Reading a minibinder interface with Streptomyces chorismate mutase

The surface that our binder covers on Streptomyces chorismate mutase is built mostly from beta strands, with loops and a short stretch of helix alongside. Methionine, leucine and phenylalanine side chains lie there among prolines and charged residues.

The target sequence: MYSTVRAVRGAIRSDANTREAIARATVDLVDGVLQKNDLRPEDIEALMFTMTSDLTADIPPLVLAEQGVLDVPCLCAAEPRWDGEMPRVIRVMAFVREGPDQPLEHVYLSGAAPTRPSLDPRPGHRP

The starting minibinder, 64 residues long: MIVFEVDGLKVKEVLPVKDPKRQLKDLKLLYKISKKFLKKNDDPNDPFVMTAKIFVKMYEEEYS

Modelled complex:
Amino acid sequence: MYSTVRAVRGAIRSDANTREAIARATVDLVDGVLQKNDLRPEDIEALMFTMTSDLTADIPPLVLAEQGVLDVPCLCAAEPRWDGEMPRVIRVMAFVREGPDQPLEHVYLSGAAPTRPSLDPRPGHRP
Amino acid sequence: MIVFEVDGLKVKEVLPVKDPKRQLKDLKLLYKISKKFLKKNDDPNDPFVMTAKIFVKMYEEEYS
Repeated sequence: MYSTVRAVRGAIRSDANTREAIARATVDLVDGVLQKNDLRPEDIEALMFTMTSDLTADIPPLVLAEQGVLDVPCLCAAEPRWDGEMPRVIRVMAFVREGPDQPLEHVYLSGAAPTRPSLDPRPGHRP
Repeated sequence: MIVFEVDGLKVKEVLPVKDPKRQLKDLKLLYKISKKFLKKNDDPNDPFVMTAKIFVKMYEEEYS
């Protein structure tokens, strides 16, 4: 099977709305995506980040720029606020350069989960 | 590097590369990737779908 876009998703919860916690979460999330998928920084073509709106102290692209490991175009956006949202979540989608057509595995850390809710009609929230 | 916040539908370049050719190259790459992503992903509850749609709209308004 061939895909026109190779991408992998991930999410992590930050311990707090602080510069230090957001930086640690961002680094752990990106490292986790690379390690799980046997990817190197040079395999990444672009990144998209989202953050729940309760995270305001820093943004993941700035964390990565200071680290200096990944120099790729990034988008970053705040997620809509809603009563069922999981707090303090950072999400990433990594777009992978052309290479072997191997399955990519999504990564969820520190209690984060995919954005799609369960089929329970009245769940709390899910990332 | 290009960063934007959704609340105001604004796109900002947070760590600007002062070379206009590289800036445009990065914007074009993000545009191409976002368009390809949206061809196969249309879930309105997917935050990456919303992010890509907002960026594509802003790109086309700026550079059309």

Every structure and outcome here is computed, so our verdicts reflect predictions rather than measured affinities. All substitutions are in the binder, and each mutant is compared with the working design, the best one so far.

Is Val17Ser likely to hurt the interaction? No, it is predicted to help. Neither side chain at this loop position keeps contact with the target, but the binder shifts. Its Lys12 gains a backbone hydrogen bond to target Cys76, and its Val11 and Val14 meet target Leu75 and Pro61 respectively, while its Phe4 and Leu29 lose some packing. The benefit is presumably indirect. Ser17 enters the working design.

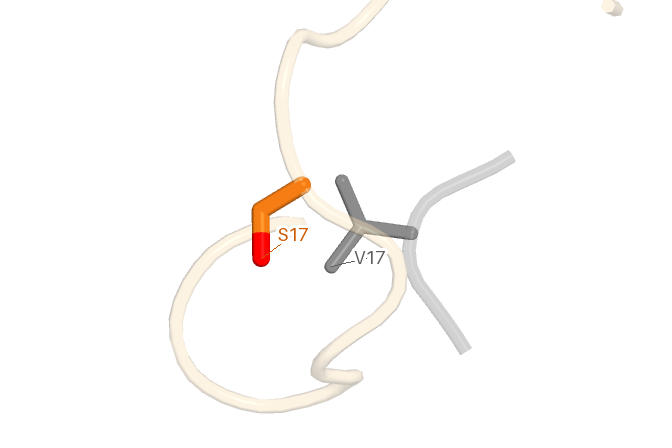
Val17Ser, with the old side chain gray and the new one orange; target residues, blue in close-ups, are too distant to appear here. Only one of the repeated predictions is pictured each time, with dashes for its possible hydrogen bonds; the text goes by what most predictions agree on, which may be fewer bonds.

Any binding penalty from Lys12Ile with Phe48Ile? None is predicted, and no bonus either. In the binder's second helix, Phe48 lies against a broad target patch including Arg9, Met48, Thr50, Val92 and Met93. Isoleucine reaches only the methionines. On the binder's second strand, Ile12 keeps the backbone bond and adds contact with target Ile59, so a gain may mask a loss. Neither is kept.

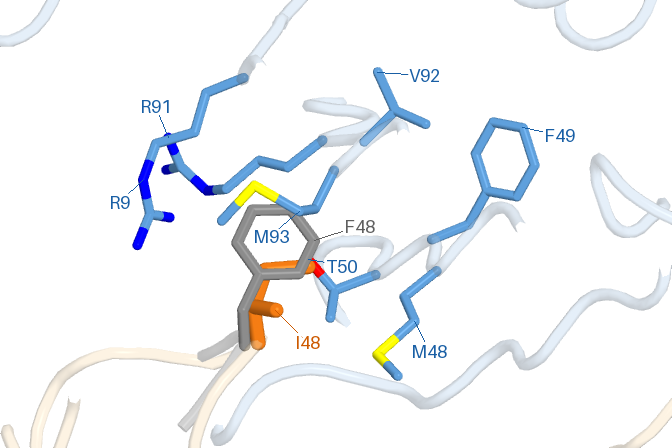
Phe48Ile beside target Arg9, Met48, Thr50 and Met93.

Should we prioritize Asn45Ser? There is no particular reason to, as predicted binding is about the same. This loop asparagine only grazes target Arg116 and Leu119, so serine apparently gives up little by losing touch with them.

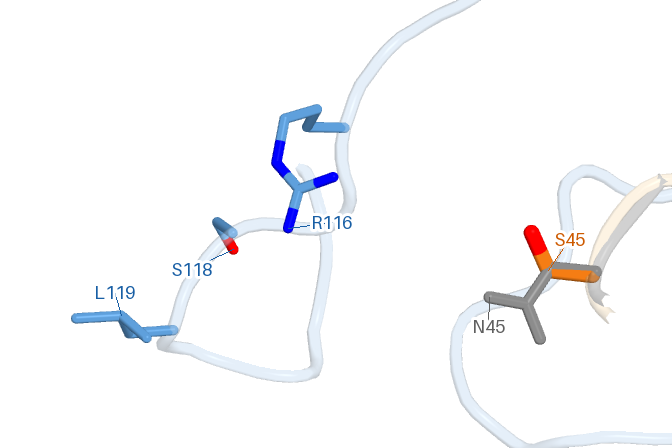
Asn45Ser near target Arg116, Ser118 and Leu119.

What is the binding outcome of Phe48Met? No meaningful shift is expected. Methionine, flexible and nonpolar, covers the same target patch except for Phe49, which suggests that an aromatic ring is dispensable here. The working design retains Phe48.

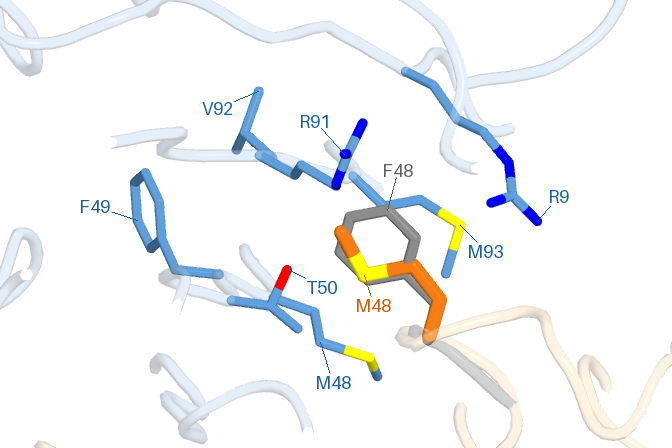
Phe48Met among target Arg9, Met48, Phe49 and Met93.

Is the mutant with Lys12Arg and Leu30Val worth pursuing? Not for binding, which is modelled as essentially unchanged. Binder Arg12 preserves the bond to target Cys76, as we would expect of a backbone interaction. In the binder's first helix, the smaller Val30 still reaches target Pro73 and Leu75.

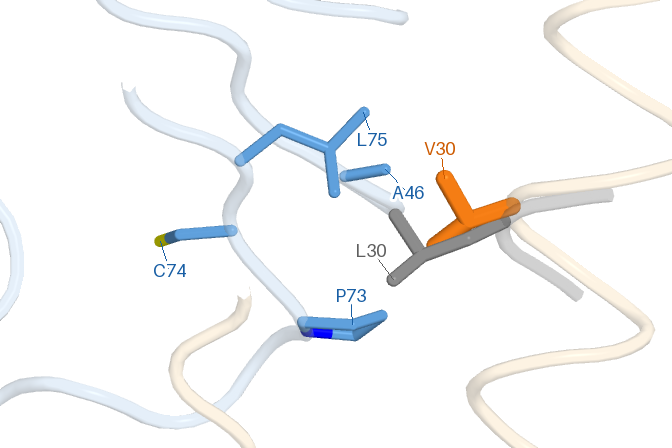
Leu30Val next to target Pro73 and Leu75.

How should Ser34Leu compare with the working design? Its predicted binding is comparable. This first-helix serine brushes target Met48 and Leu75, whereas leucine rests against target Met48 and Phe95. The added nonpolar contact brings no clear reward, and serine stays.

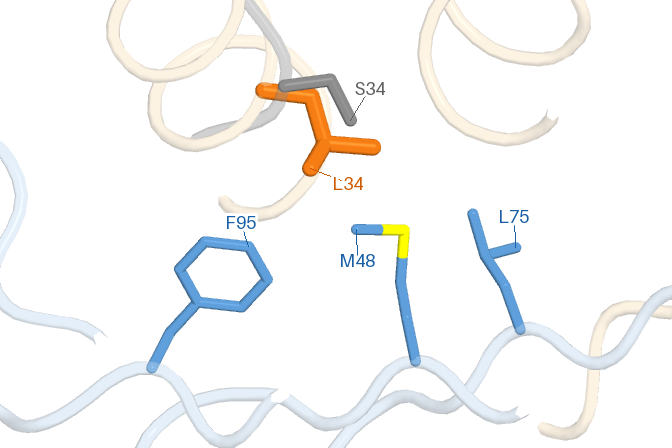
Ser34Leu with target Met48, Leu75 and Phe95.

Are Val14Ala and Asp26Phe together likely to hurt? Yes, predicted binding falls sharply. On the second strand, binder Val14 touches target Pro61 and forms a backbone hydrogen bond with target Cys74; alanine does neither. In the first helix, Phe26 spreads beyond aspartate's contact with target Pro73 to Asp71 and Val72. The binder moves, also losing its backbone bond to target Cys76. Disrupted strand pairing is a plausible cause, but we cannot blame either substitution alone.

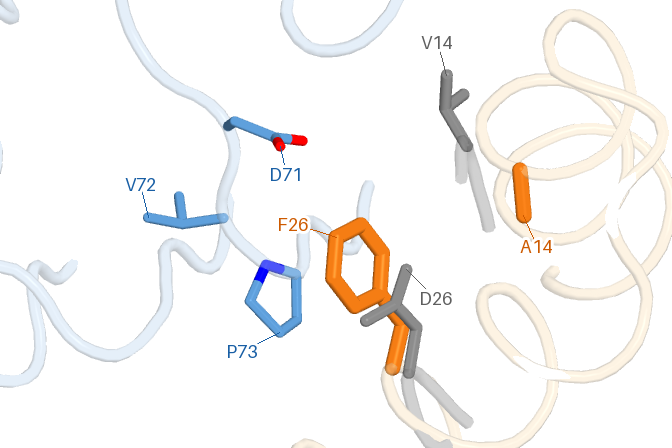
Val14Ala and Asp26Phe near target Asp71, Val72 and Pro73, with the old binder laid onto the new pose.

Does Phe37Ile carry a penalty? The prediction shows neither cost nor benefit. Isoleucine at this first-helix position maintains contact with target Met93 and Phe95 and adds target Met48. Either hydrophobic side chain seems to serve, and phenylalanine remains.

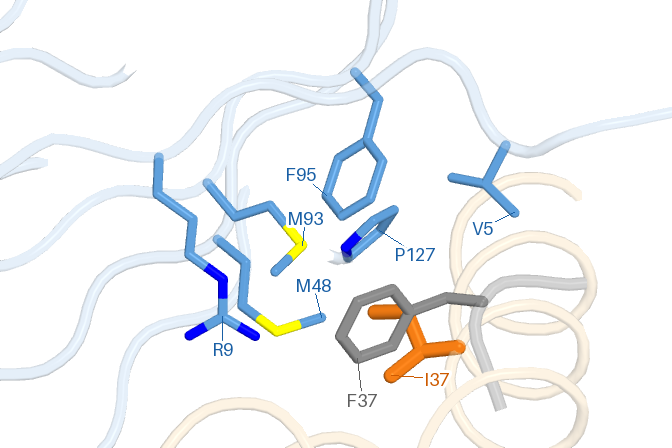
Phe37Ile facing target Met48, Met93 and Phe95.

Does Glu13Lys with Lys32Asn deserve priority? Not especially, since computed binding hardly moves. Binder position 13, on the second strand, only skims target Cys74 and Leu75 with either charge. Position 32, in the first helix, has no lasting target contact before or after.

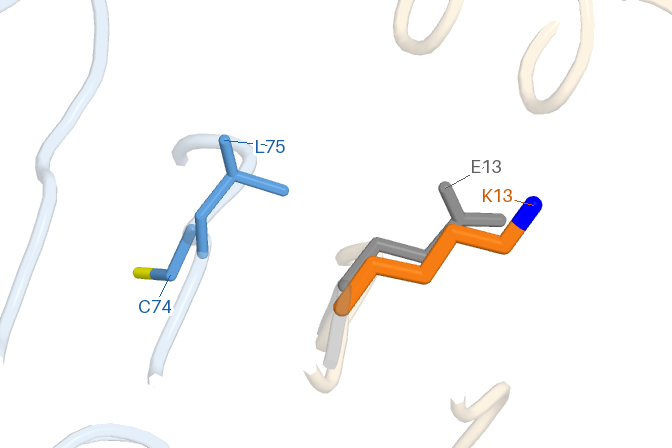
Glu13Lys alongside target Cys74 and Leu75.

What happens to binding with Phe48Asp? A large reduction is predicted. Aspartate forms a salt bridge with target Arg9 and still touches Met93, but abandons the rest of phenylalanine's patch. The salt bridge probably cannot repay the cost of placing a charge against largely nonpolar surface. Recall that isoleucine also covers less, yet is tolerated in its paired mutant.

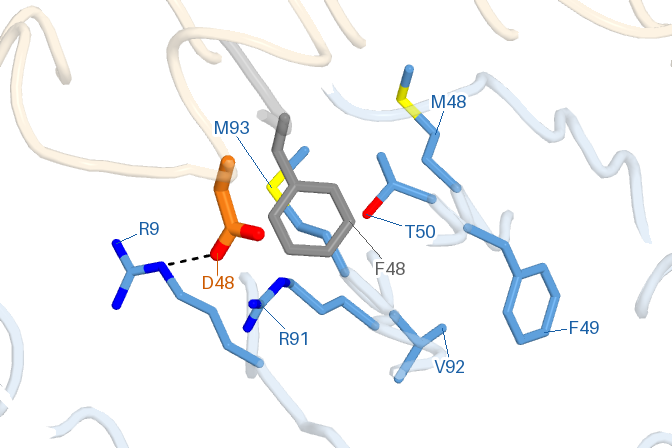
Phe48Asp amid target Arg9, Met48, Val92 and Met93.

Is Leu29Asp worth pursuing? No, it is expected to bind worse. The first-helix leucine lightly touches target Glu45 and Pro73, and aspartate holds no steady contact. So small a contact loss explains little; repulsion from target Glu45 or a less stable helix may contribute.

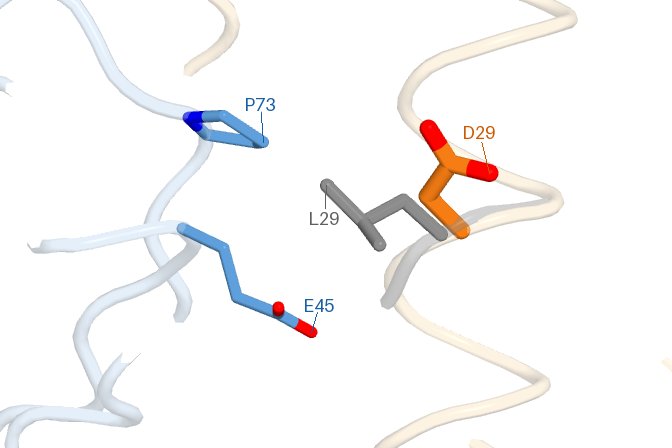
Leu29Asp near target Glu45 and Pro73.

What should we expect of Ala52Phe relative to the working design? Binding is predicted to be impaired. Alanine in the second helix scarcely reaches target Met48, while phenylalanine presses against target Met48, Leu75, Met93 and Phe95. However, binder Met50 loses target Pro80, and binder Thr51 loses target Leu75. The ring may wedge its own helix out of place.

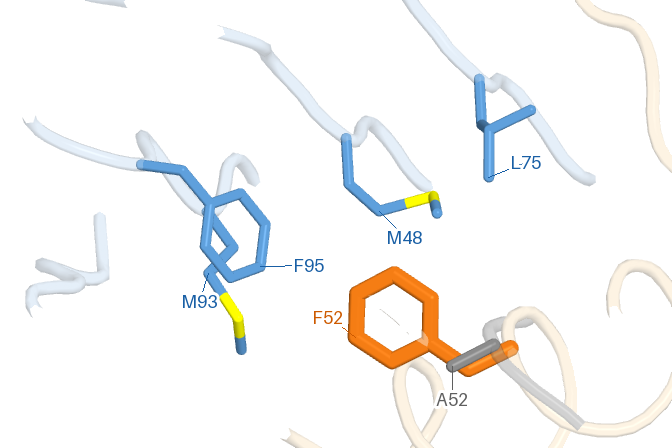
Ala52Phe with target Met48, Leu75, Met93 and Phe95.

Would Asp46Glu with Phe48Tyr hurt the interaction? Yes, according to the prediction. Binder Glu46, in the loop before the second helix, preserves the salt bridge to target Arg9. Tyrosine adds hydrogen bonds to the target backbone at Gly10 and Val92 but loses Phe49 and Thr50. Accommodating its polar hydroxyl may cost more than those bonds return, though the longer glutamate could also be responsible.

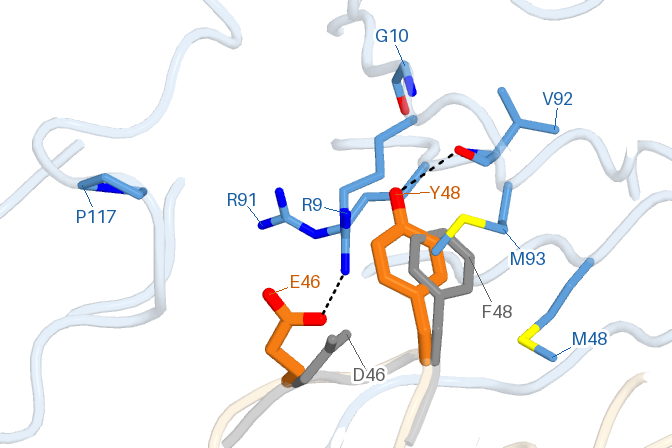
Phe48Tyr and Asp46Glu beside target Arg9, Gly10, Val92 and Met93.

Any penalty from Lys10Pro with Pro16Gly? Yes, modelled binding weakens. On the second strand, Pro10 loses lysine's faint contact with target Cys76 through Ala78. The binder's loop residue Pro16 nestles against target Asp71, Val72 and Pro73, whereas glycine merely brushes Asp71. Proline can distort a strand and glycine can loosen a loop, so either may matter.

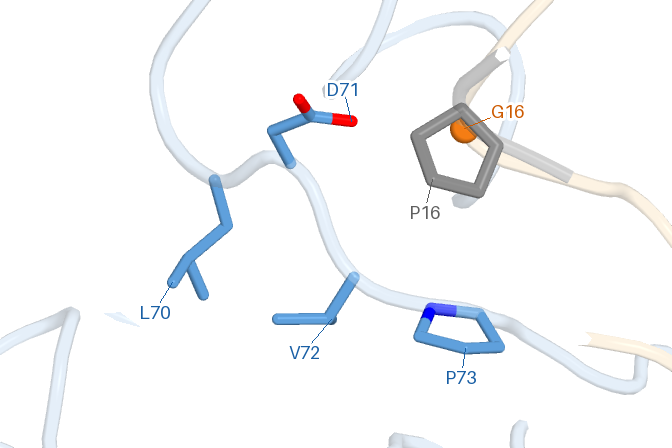
Pro16Gly next to target Asp71, Val72 and Pro73.

Should we prioritize Glu13Val? Yes, predicted binding rises. Where glutamate only skims target Cys74 and Leu75, valine settles against Leu75, although some contacts elsewhere change. Valine is nonpolar and favors strands, which may explain a gain that the lysine-bearing mutant lacks. Val13 joins Ser17 in the working design.

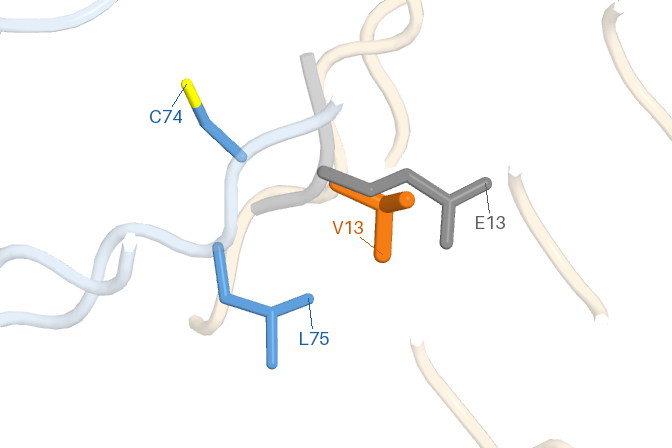
Glu13Val alongside target Cys74 and Leu75.

What is the outcome of Asp46Trp with Ile54Ala? An improvement in computed binding. Tryptophan trades the loop's salt bridge for packing against target Arg9, Met93 and Arg126, and its broad ring is chemically suited to arginine and methionine. Binder position 54, in the second helix, has no steady target contact either way. The contacts point to tryptophan, but no mutant separates the two substitutions. Both are kept.

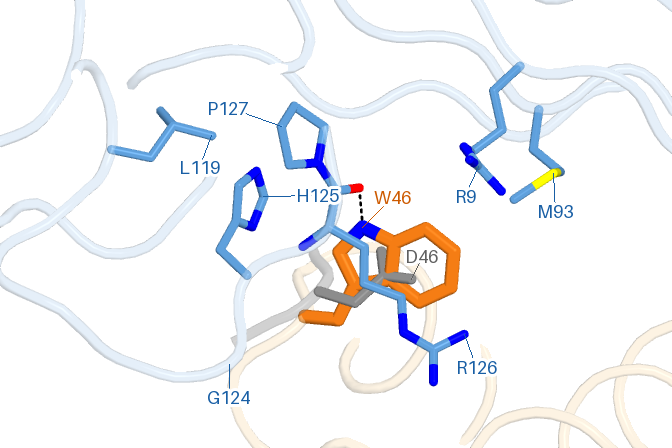
Asp46Trp among target Arg9, Met93 and Arg126.

The best design overall therefore carries Glu13Val, Val17Ser, Asp46Trp and Ile54Ala. It ranks far above the start, with a confidently predicted interface.

Its sequence: MIVFEVDGLKVKVVLPSKDPKRQLKDLKLLYKISKKFLKKNDDPNWPFVMTAKAFVKMYEEEYS

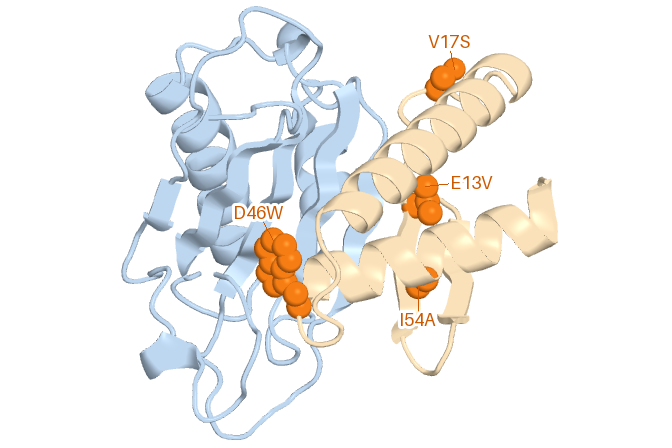
The whole final complex, with the target pale blue, the binder pale orange and the side chains that differ from the start as orange spheres.

What, then, does this target want? The predictions favor a binder strand whose backbone at positions 12 and 14 pairs with target Cys76 and Cys74, with valines at 13 and 14, followed by a loop containing Pro16 and Ser17. They favor nonpolar side chains at binder positions 29, 30, 33 and 37, covering target Glu45, Pro73, Leu75, Met93 and Phe95, with some freedom of size at 30 and 37.

At binder position 48 they favor a hydrophobic residue such as phenylalanine or methionine, and at 46 tryptophan, at least alongside Ala54. They disfavor aspartate at 29 or 48, a bulky ring at 52, and combinations that disturb the paired strand and its adjoining loop. An added contact or hydrogen bond does not by itself ensure better predicted binding, so always ask what is given up to make it.